Side-chain substitutions in a minibinder for a Bifidobacterium HTH protein

The target was a DNA binding HTH domain-containing protein from Bifidobacterium.

Target sequence: MDSITTVNLLTTARLGVSHLHTAQMGISMQSMDSMKYSATVAKRVDKALSSAKFSVSEASEKSGIPRVTLTRRLRYPASSPFTVRELHQIAEAIGCDVSEFFVRDKKS

Starting minibinder sequence: MKKIVKEIFNGLPDSEMKTMEKIIEEVAKIKDGELREKQIESILNTFFPGLENLEEIKNKIVKALD

Predicted starting complex, target first:
Amino acid sequence: MDSITTVNLLTTARLGVSHLHTAQMGISMQSMDSMKYSATVAKRVDKALSSAKFSVSEASEKSGIPRVTLTRRLRYPASSPFTVRELHQIAEAIGCDVSEFFVRDKKS
Amino acid sequence: MKKIVKEIFNGLPDSEMKTMEKIIEEVAKIKDGELREKQIESILNTFFPGLENLEEIKNKIVKALD
Repeated sequence: MDSITTVNLLTTARLGVSHLHTAQMGISMQSMDSMKYSATVAKRVDKALSSAKFSVSEASEKSGIPRVTLTRRLRYPASSPFTVRELHQIAEAIGCDVSEFFVRDKKS
Repeated sequence: MKKIVKEIFNGLPDSEMKTMEKIIEEVAKIKDGELREKQIESILNTFFPGLENLEEIKNKIVKALD
């Protein structure tokens, strides 16, 4: 009885359609910009790891971030974004400046 | 710059506060004011989504970088 009402109402809250799954997952129109930026940050981390010749396992060990967590951040950044703490730990582990993950050159 | 970041992000663990200092220093180097403000907004929305005063914090950072 209660589950039908909750699911249906949550799936359409932002878009005016009957399917509002984004509200159930805590995603909003403002979150769409955050999801895009989270993906950009994850791409920068992935590039930095590759450039430094770090595997995900090595990055996990040196940063102290559990491997499963780090993998989720890299593969699914929109739903599992990196935190500031994690980005700091990765930068320390591979020896790069943490700001590289946050701020792009304005030509990129 | 460091003083403003410490005032705004007071209460963060030391490592996270130092990270924010580095980030804002690099944001300050962005010459395009619209891009710079968008970068600040993206960082705040992405990494501090629970802030009720996010717009106020963004405006304080933008003013400090002007």

All structures were predicted, and the effect of each sequence change was inferred from those predictions rather than measured.

The first mutant combined K22H and E26V in helix 2 of the binder. In the starting design, which served as the initial reference, K22 lay against target V98 and E26 against target S99 and V103. The pair was predicted to be strongly deleterious and was dropped. The mutant could not be placed reliably on the target. Shortening both side chains may have removed useful packing, but their effects could not be separated.

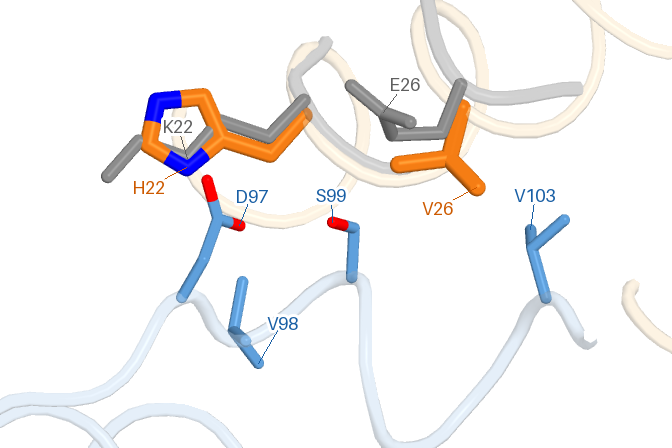
K22H and E26V near target V98, S99 and V103, with old side chains in gray, new ones in orange and target residues in blue. Dashes in these pictures mark polar contacts in a single prediction; the text goes by what most predictions agree on, which may be fewer bonds.

E16D shortened a helix 2 side chain that rested on target V84 and R85. It was predicted to impair binding severely, and no dependable model of the complex emerged. Since the charge was unchanged, the likely cause was aspartate's shorter reach or its weaker tendency to form a helix.

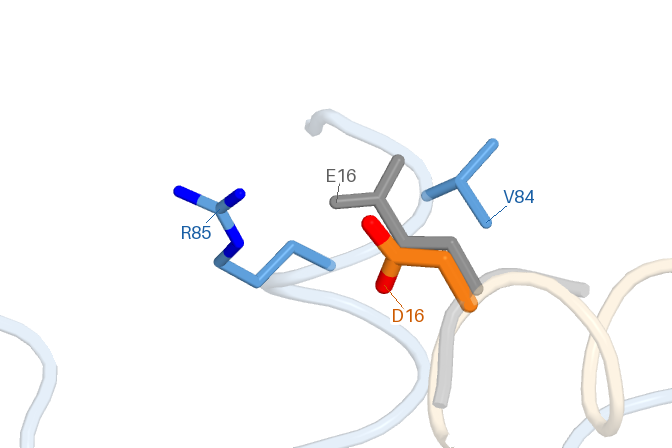
E16D beside target V84 and R85.

In the loop after helix 2, I30S replaced an isoleucine that contacted target V103. The substitution was predicted to be highly damaging, leaving the binder's position uncertain. A small polar serine probably could not cover the target valine as isoleucine had.

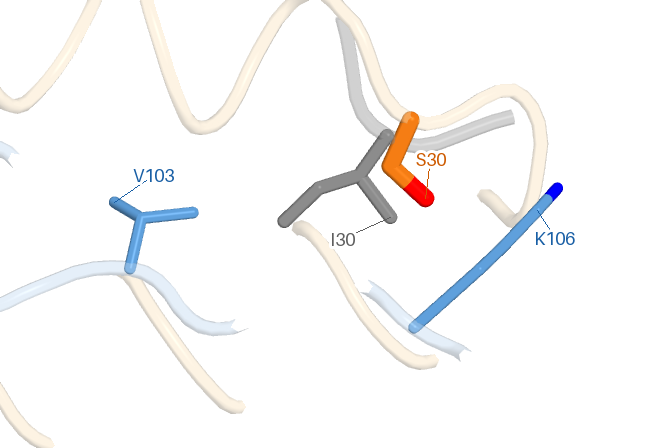
I30S with target V103 and K106.

The next mutant paired E26K with N45K. Binder E26 lay against target S99 and V103, while N45 in helix 3 only grazed target S34. Together the substitutions were predicted to improve binding, and this mutant became the reference. K26 kept the old contacts, reached target D105 and formed a salt bridge with target E100, whereas K45 remained peripheral. The binder also shifted, bringing its I23 against target S99 and its Q39 against target V103. Reversing the charge beside acidic target residues was a plausible explanation, although neither substitution was tested alone.

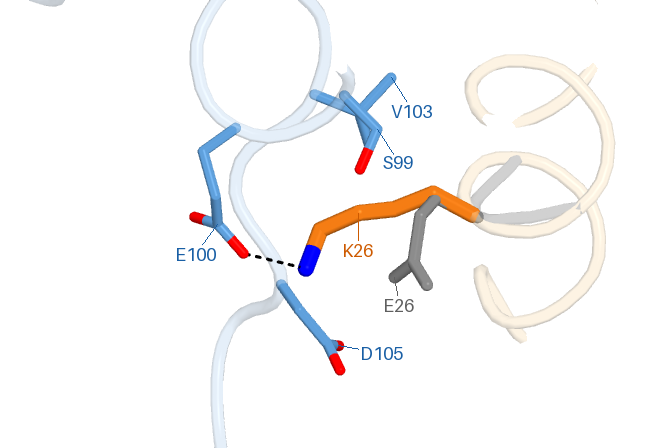
E26K among target S99, E100, V103 and D105.

T46I exchanged a helix 3 threonine, which leaned on target Y37, for a larger nonpolar residue. It was predicted to be strongly deleterious and was not kept. With no reliable bound arrangement, there were no new contacts to explain the loss. One possibility was that extra bulk on a β-branched side chain fitted poorly beside the tyrosine.

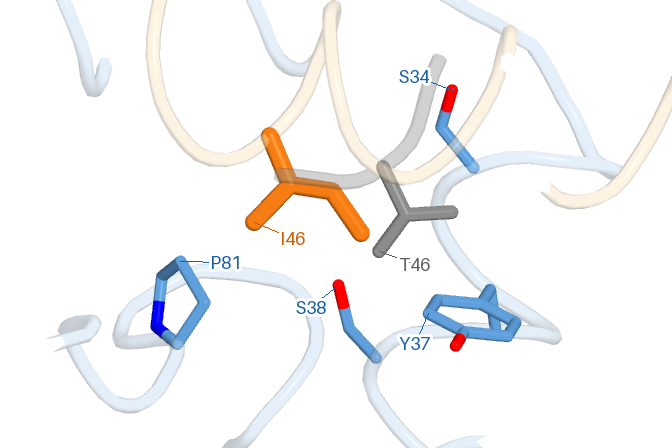
T46I near target S34, Y37, S38 and P81.

F47G removed a helix 3 aromatic ring that sat among target Y37, V41, T83, V84, L87 and F102. This was predicted to impair binding greatly, and the mutant had no well-defined placement. Glycine presumably left that largely hydrophobic pocket empty and may also have loosened the helix.

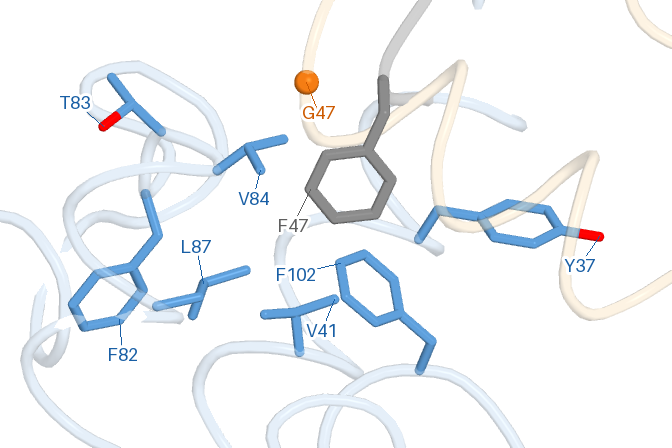
F47G with target Y37, V41, T83, V84, L87 and F102.

F47N put an amide in place of the same ring, facing the same target residues. It was predicted to be severely damaging, again without a trustworthy complex, so F47 stayed. Asparagine was probably too small and too polar for the pocket, since burying an amide without hydrogen-bond partners is costly.

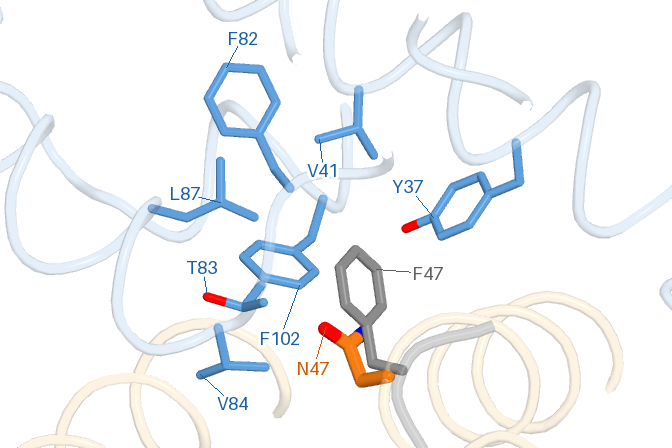
F47N with target Y37, V41, T83, V84, L87 and F102.

S42W introduced a large aromatic side chain where a helix 3 serine met target Y37. The change was predicted to be neutral, and the reference kept its serine. W42 still contacted the tyrosine, with a shift in the binder's position. The site appeared to have room for bulk but to gain little from it.

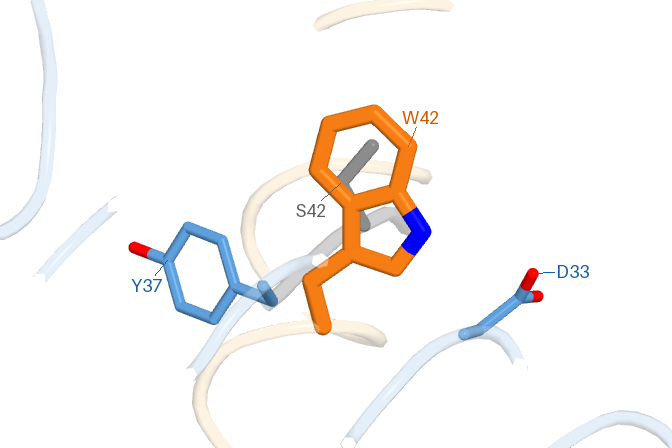
S42W beside target D33 and Y37.

F47L and E56K were made together. Binder F47 filled the pocket around target Y37, V84 and F102, while E56 in helix 4 just brushed target S3. The combination was predicted to impair binding and was set aside. L47 retained target V84 and F102 but lost Y37, V41, T83 and L87. As the binder moved, its K56 and I57 met target T5, and its N53 hydrogen-bonded to the backbone of target I4. Meanwhile, binder I23 left target S99 and binder Q39 left target V103. The new contacts apparently did not make up for a less completely filled pocket, though E56K may have shared responsibility.

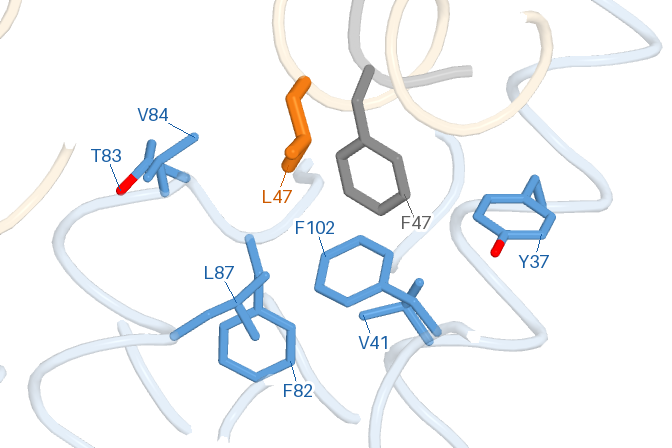
F47L with target Y37, V41, T83, V84, L87 and F102.

Another mutant combined K26A with I30V. Binder K26 contacted target S99, V103 and D105 and formed a salt bridge with E100, while binder I30 now only skimmed target V103. The pair was predicted to be highly deleterious. A26 reached only target V103, and V30 made marginal contact with target V103 and D105. The binder shifted, losing the contact of its I23 with target S99 and a hydrogen bond from its Q39 to target Y37. Loss of lysine's reach and charge seemed the likeliest cause, but a contribution from I30V could not be excluded.

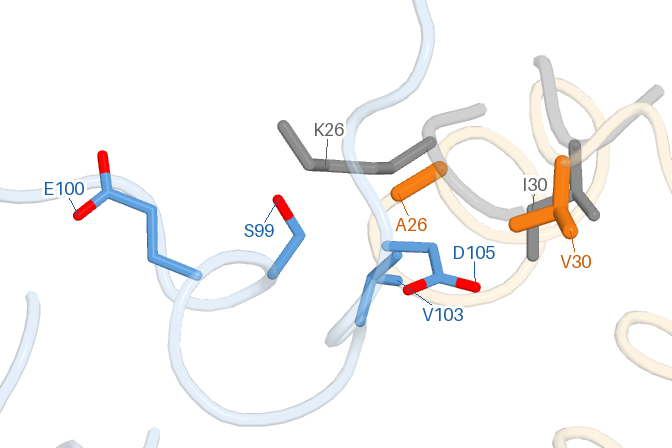
K26A and I30V near target S99, E100, V103 and D105.

I23V trimmed a methyl group from a helix 2 residue lying against target S99 and F102. It was predicted to be beneficial and was carried into the reference. V23 kept both partners, and the binder settled into a position where its T19 also met target F102. The smaller side chain may have let helix 2 sit more snugly on the target.

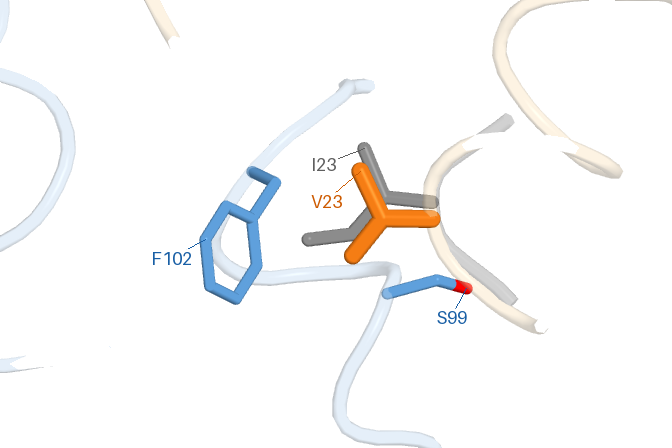
I23V beside target S99 and F102.

F48L altered a loop residue just after helix 3 that made only glancing contact with target V84. The substitution was predicted to be tolerated, with no clear gain, and was not adopted. L48 stayed at the margin. Elsewhere, binder T46 gained a hydrogen bond to target S34, while binder M20 and F47 lost contact with target V84 and T83, respectively. These small changes may have offset one another.

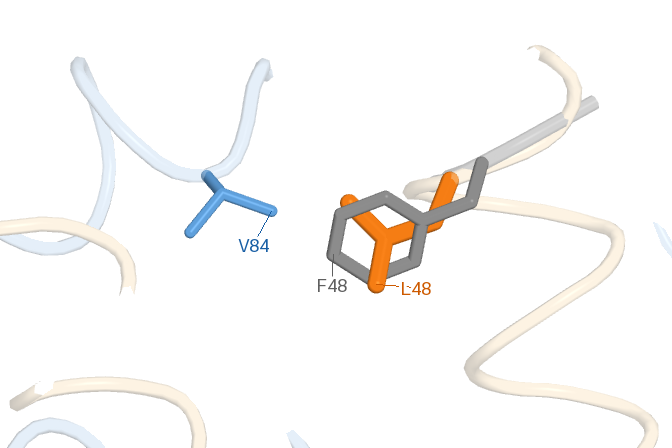
F48L near target V84.

V23L placed leucine where the binder's valine touched target S99 and F102. It was predicted to be very damaging, and no credible bound position was found. Isoleucine, which is the same size as leucine, had been accommodated here, so volume alone was an unlikely explanation. The site seemed to prefer the β-branched shape shared by valine and isoleucine.

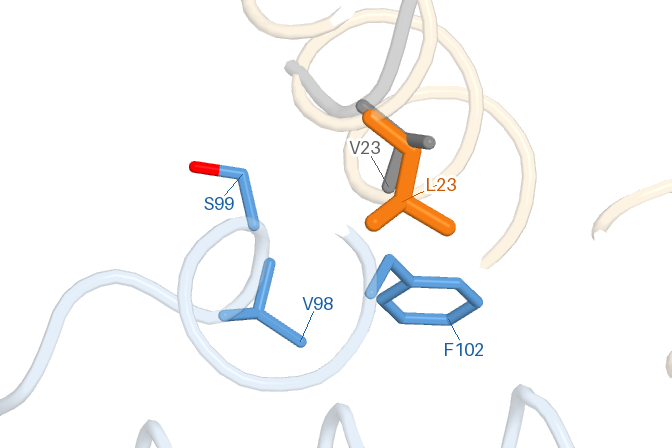
V23L with target V98, S99 and F102.

K26L replaced the lysine that, in the current reference, lay along target S99 and V103 and formed its salt bridge with target D105. This single change was predicted to impair binding sharply. L26 preserved the packing against both uncharged residues but could not form the salt bridge. That suggested that nonpolar contact was no substitute for a positive charge beside this acidic stretch of the target.

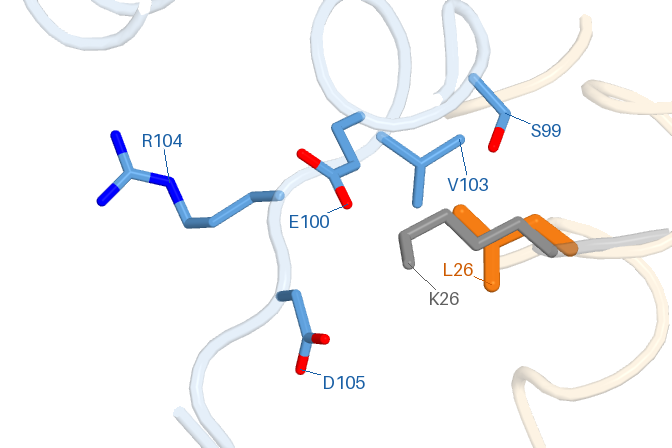
K26L among target S99, E100, V103 and D105.

V27L lengthened a helix 2 side chain that scarcely reached target V103. Predicted to be advantageous, it became part of the reference. L27 now packed against that valine. Binder Q39 exchanged its hydrogen bond to target Y37 for one to the backbone of target R104, and binder K26 lost its salt bridge with target D105. Fuller hydrophobic contact, perhaps helped by the backbone hydrogen bond, apparently outweighed the losses.

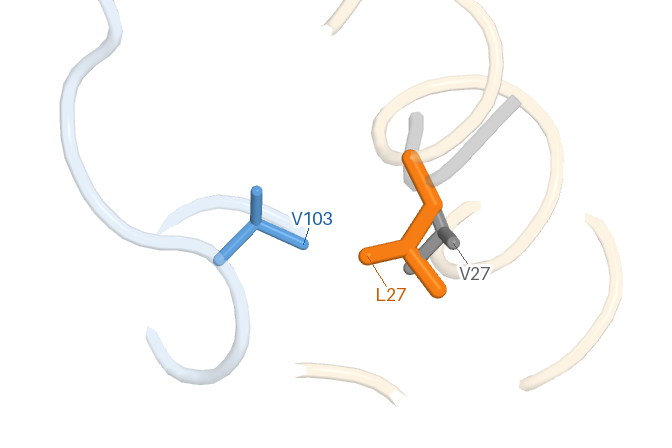
V27L beside target V103.

S15N and T46L changed helices 2 and 3 at once, where binder S15 touched target H88 and binder T46 touched target Y37. The pair was predicted to improve binding, and both were carried forward. N15 remained against target H88, L46 spread across target Y37, S38 and P81, and binder T19 gained a hydrogen bond to target H88. Leucine branches farther from the backbone than isoleucine and suits a helix better, which might explain the contrast with T46I. The gain could not, however, be assigned to either substitution alone.

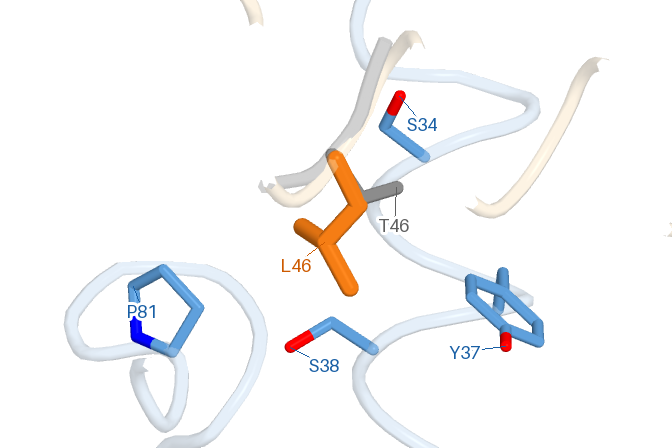
T46L near target S34, Y37, S38 and P81.

T19M was combined with Q39V. Binder T19, in helix 2, contacted target V84, V98 and F102 and hydrogen-bonded to H88. Binder Q39, in helix 3, rested on target V103 and hydrogen-bonded to the backbone of R104. The mutant was predicted to be strongly deleterious and was discarded. Its placement was unresolved, so the cause remained uncertain. Both hydrogen bonds were probably lost, and methionine may have been too long for the space threonine occupied.

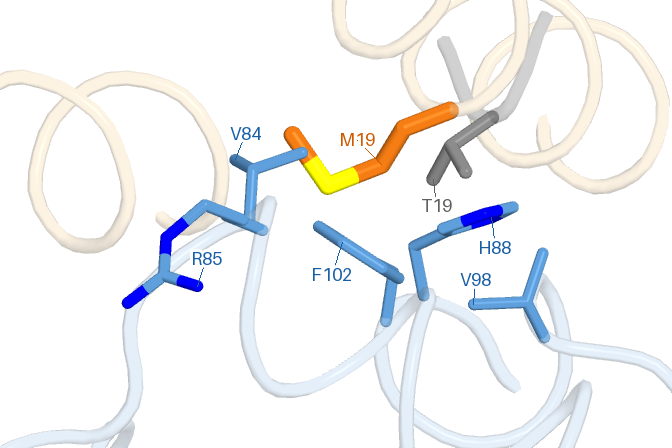
T19M with target V84, H88, V98 and F102.

The best design overall carried S15N, I23V, E26K, V27L, N45K and T46L. Together these were predicted to improve binding greatly over the starting design, and the interface was modelled with confidence.

Final minibinder sequence: MKKIVKEIFNGLPDNEMKTMEKVIEKLAKIKDGELREKQIESILKLFFPGLENLEEIKNKIVKALD

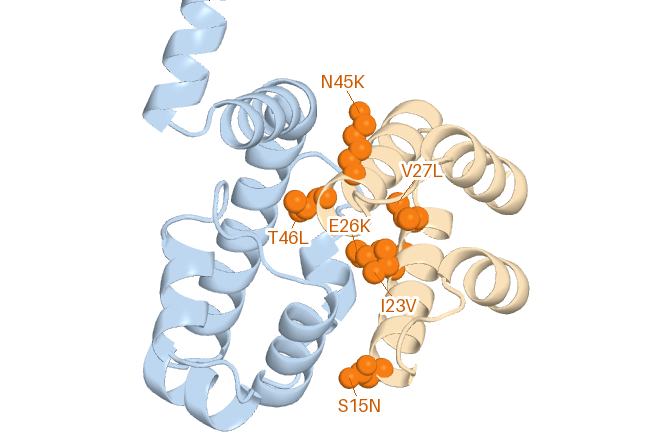
The whole final complex, with the target in pale blue, the binder in pale orange and side chains that differ from the start as orange spheres.

The predictions favored a hydrophobic interface built from binder helices 2 and 3, supported by a few polar contacts. On helix 3, they favored phenylalanine at position 47 to fill the pocket formed by target Y37, T83, V84, L87 and F102, with binder I43 alongside. Leucine at position 46, introduced together with N15, covered target Y37, S38 and P81. On helix 2, the preferred residues were glutamate at 16 against target V84 and R85, a compact β-branched valine at 23 against target S99 and F102, lysine at 26 near target E100 and D105, and leucine at 27 against target V103. The favored design also kept a hydrophobic residue at position 30, along with T19 and Q39 as hydrogen-bond partners for target H88 and the R104 backbone, although those two were only changed together.

The predictions argued against small or polar residues at binder position 47, aspartate at 16, leucine at 23 or 26, serine at 30 and isoleucine at 46. Positions 42 and 48 each accepted the replacement tried, without benefit. Added hydrophobicity was therefore not enough in itself, and appeared to be favored only where the side chain's length and branching suited the target surface and no useful charge or side-chain hydrogen-bonding group was removed.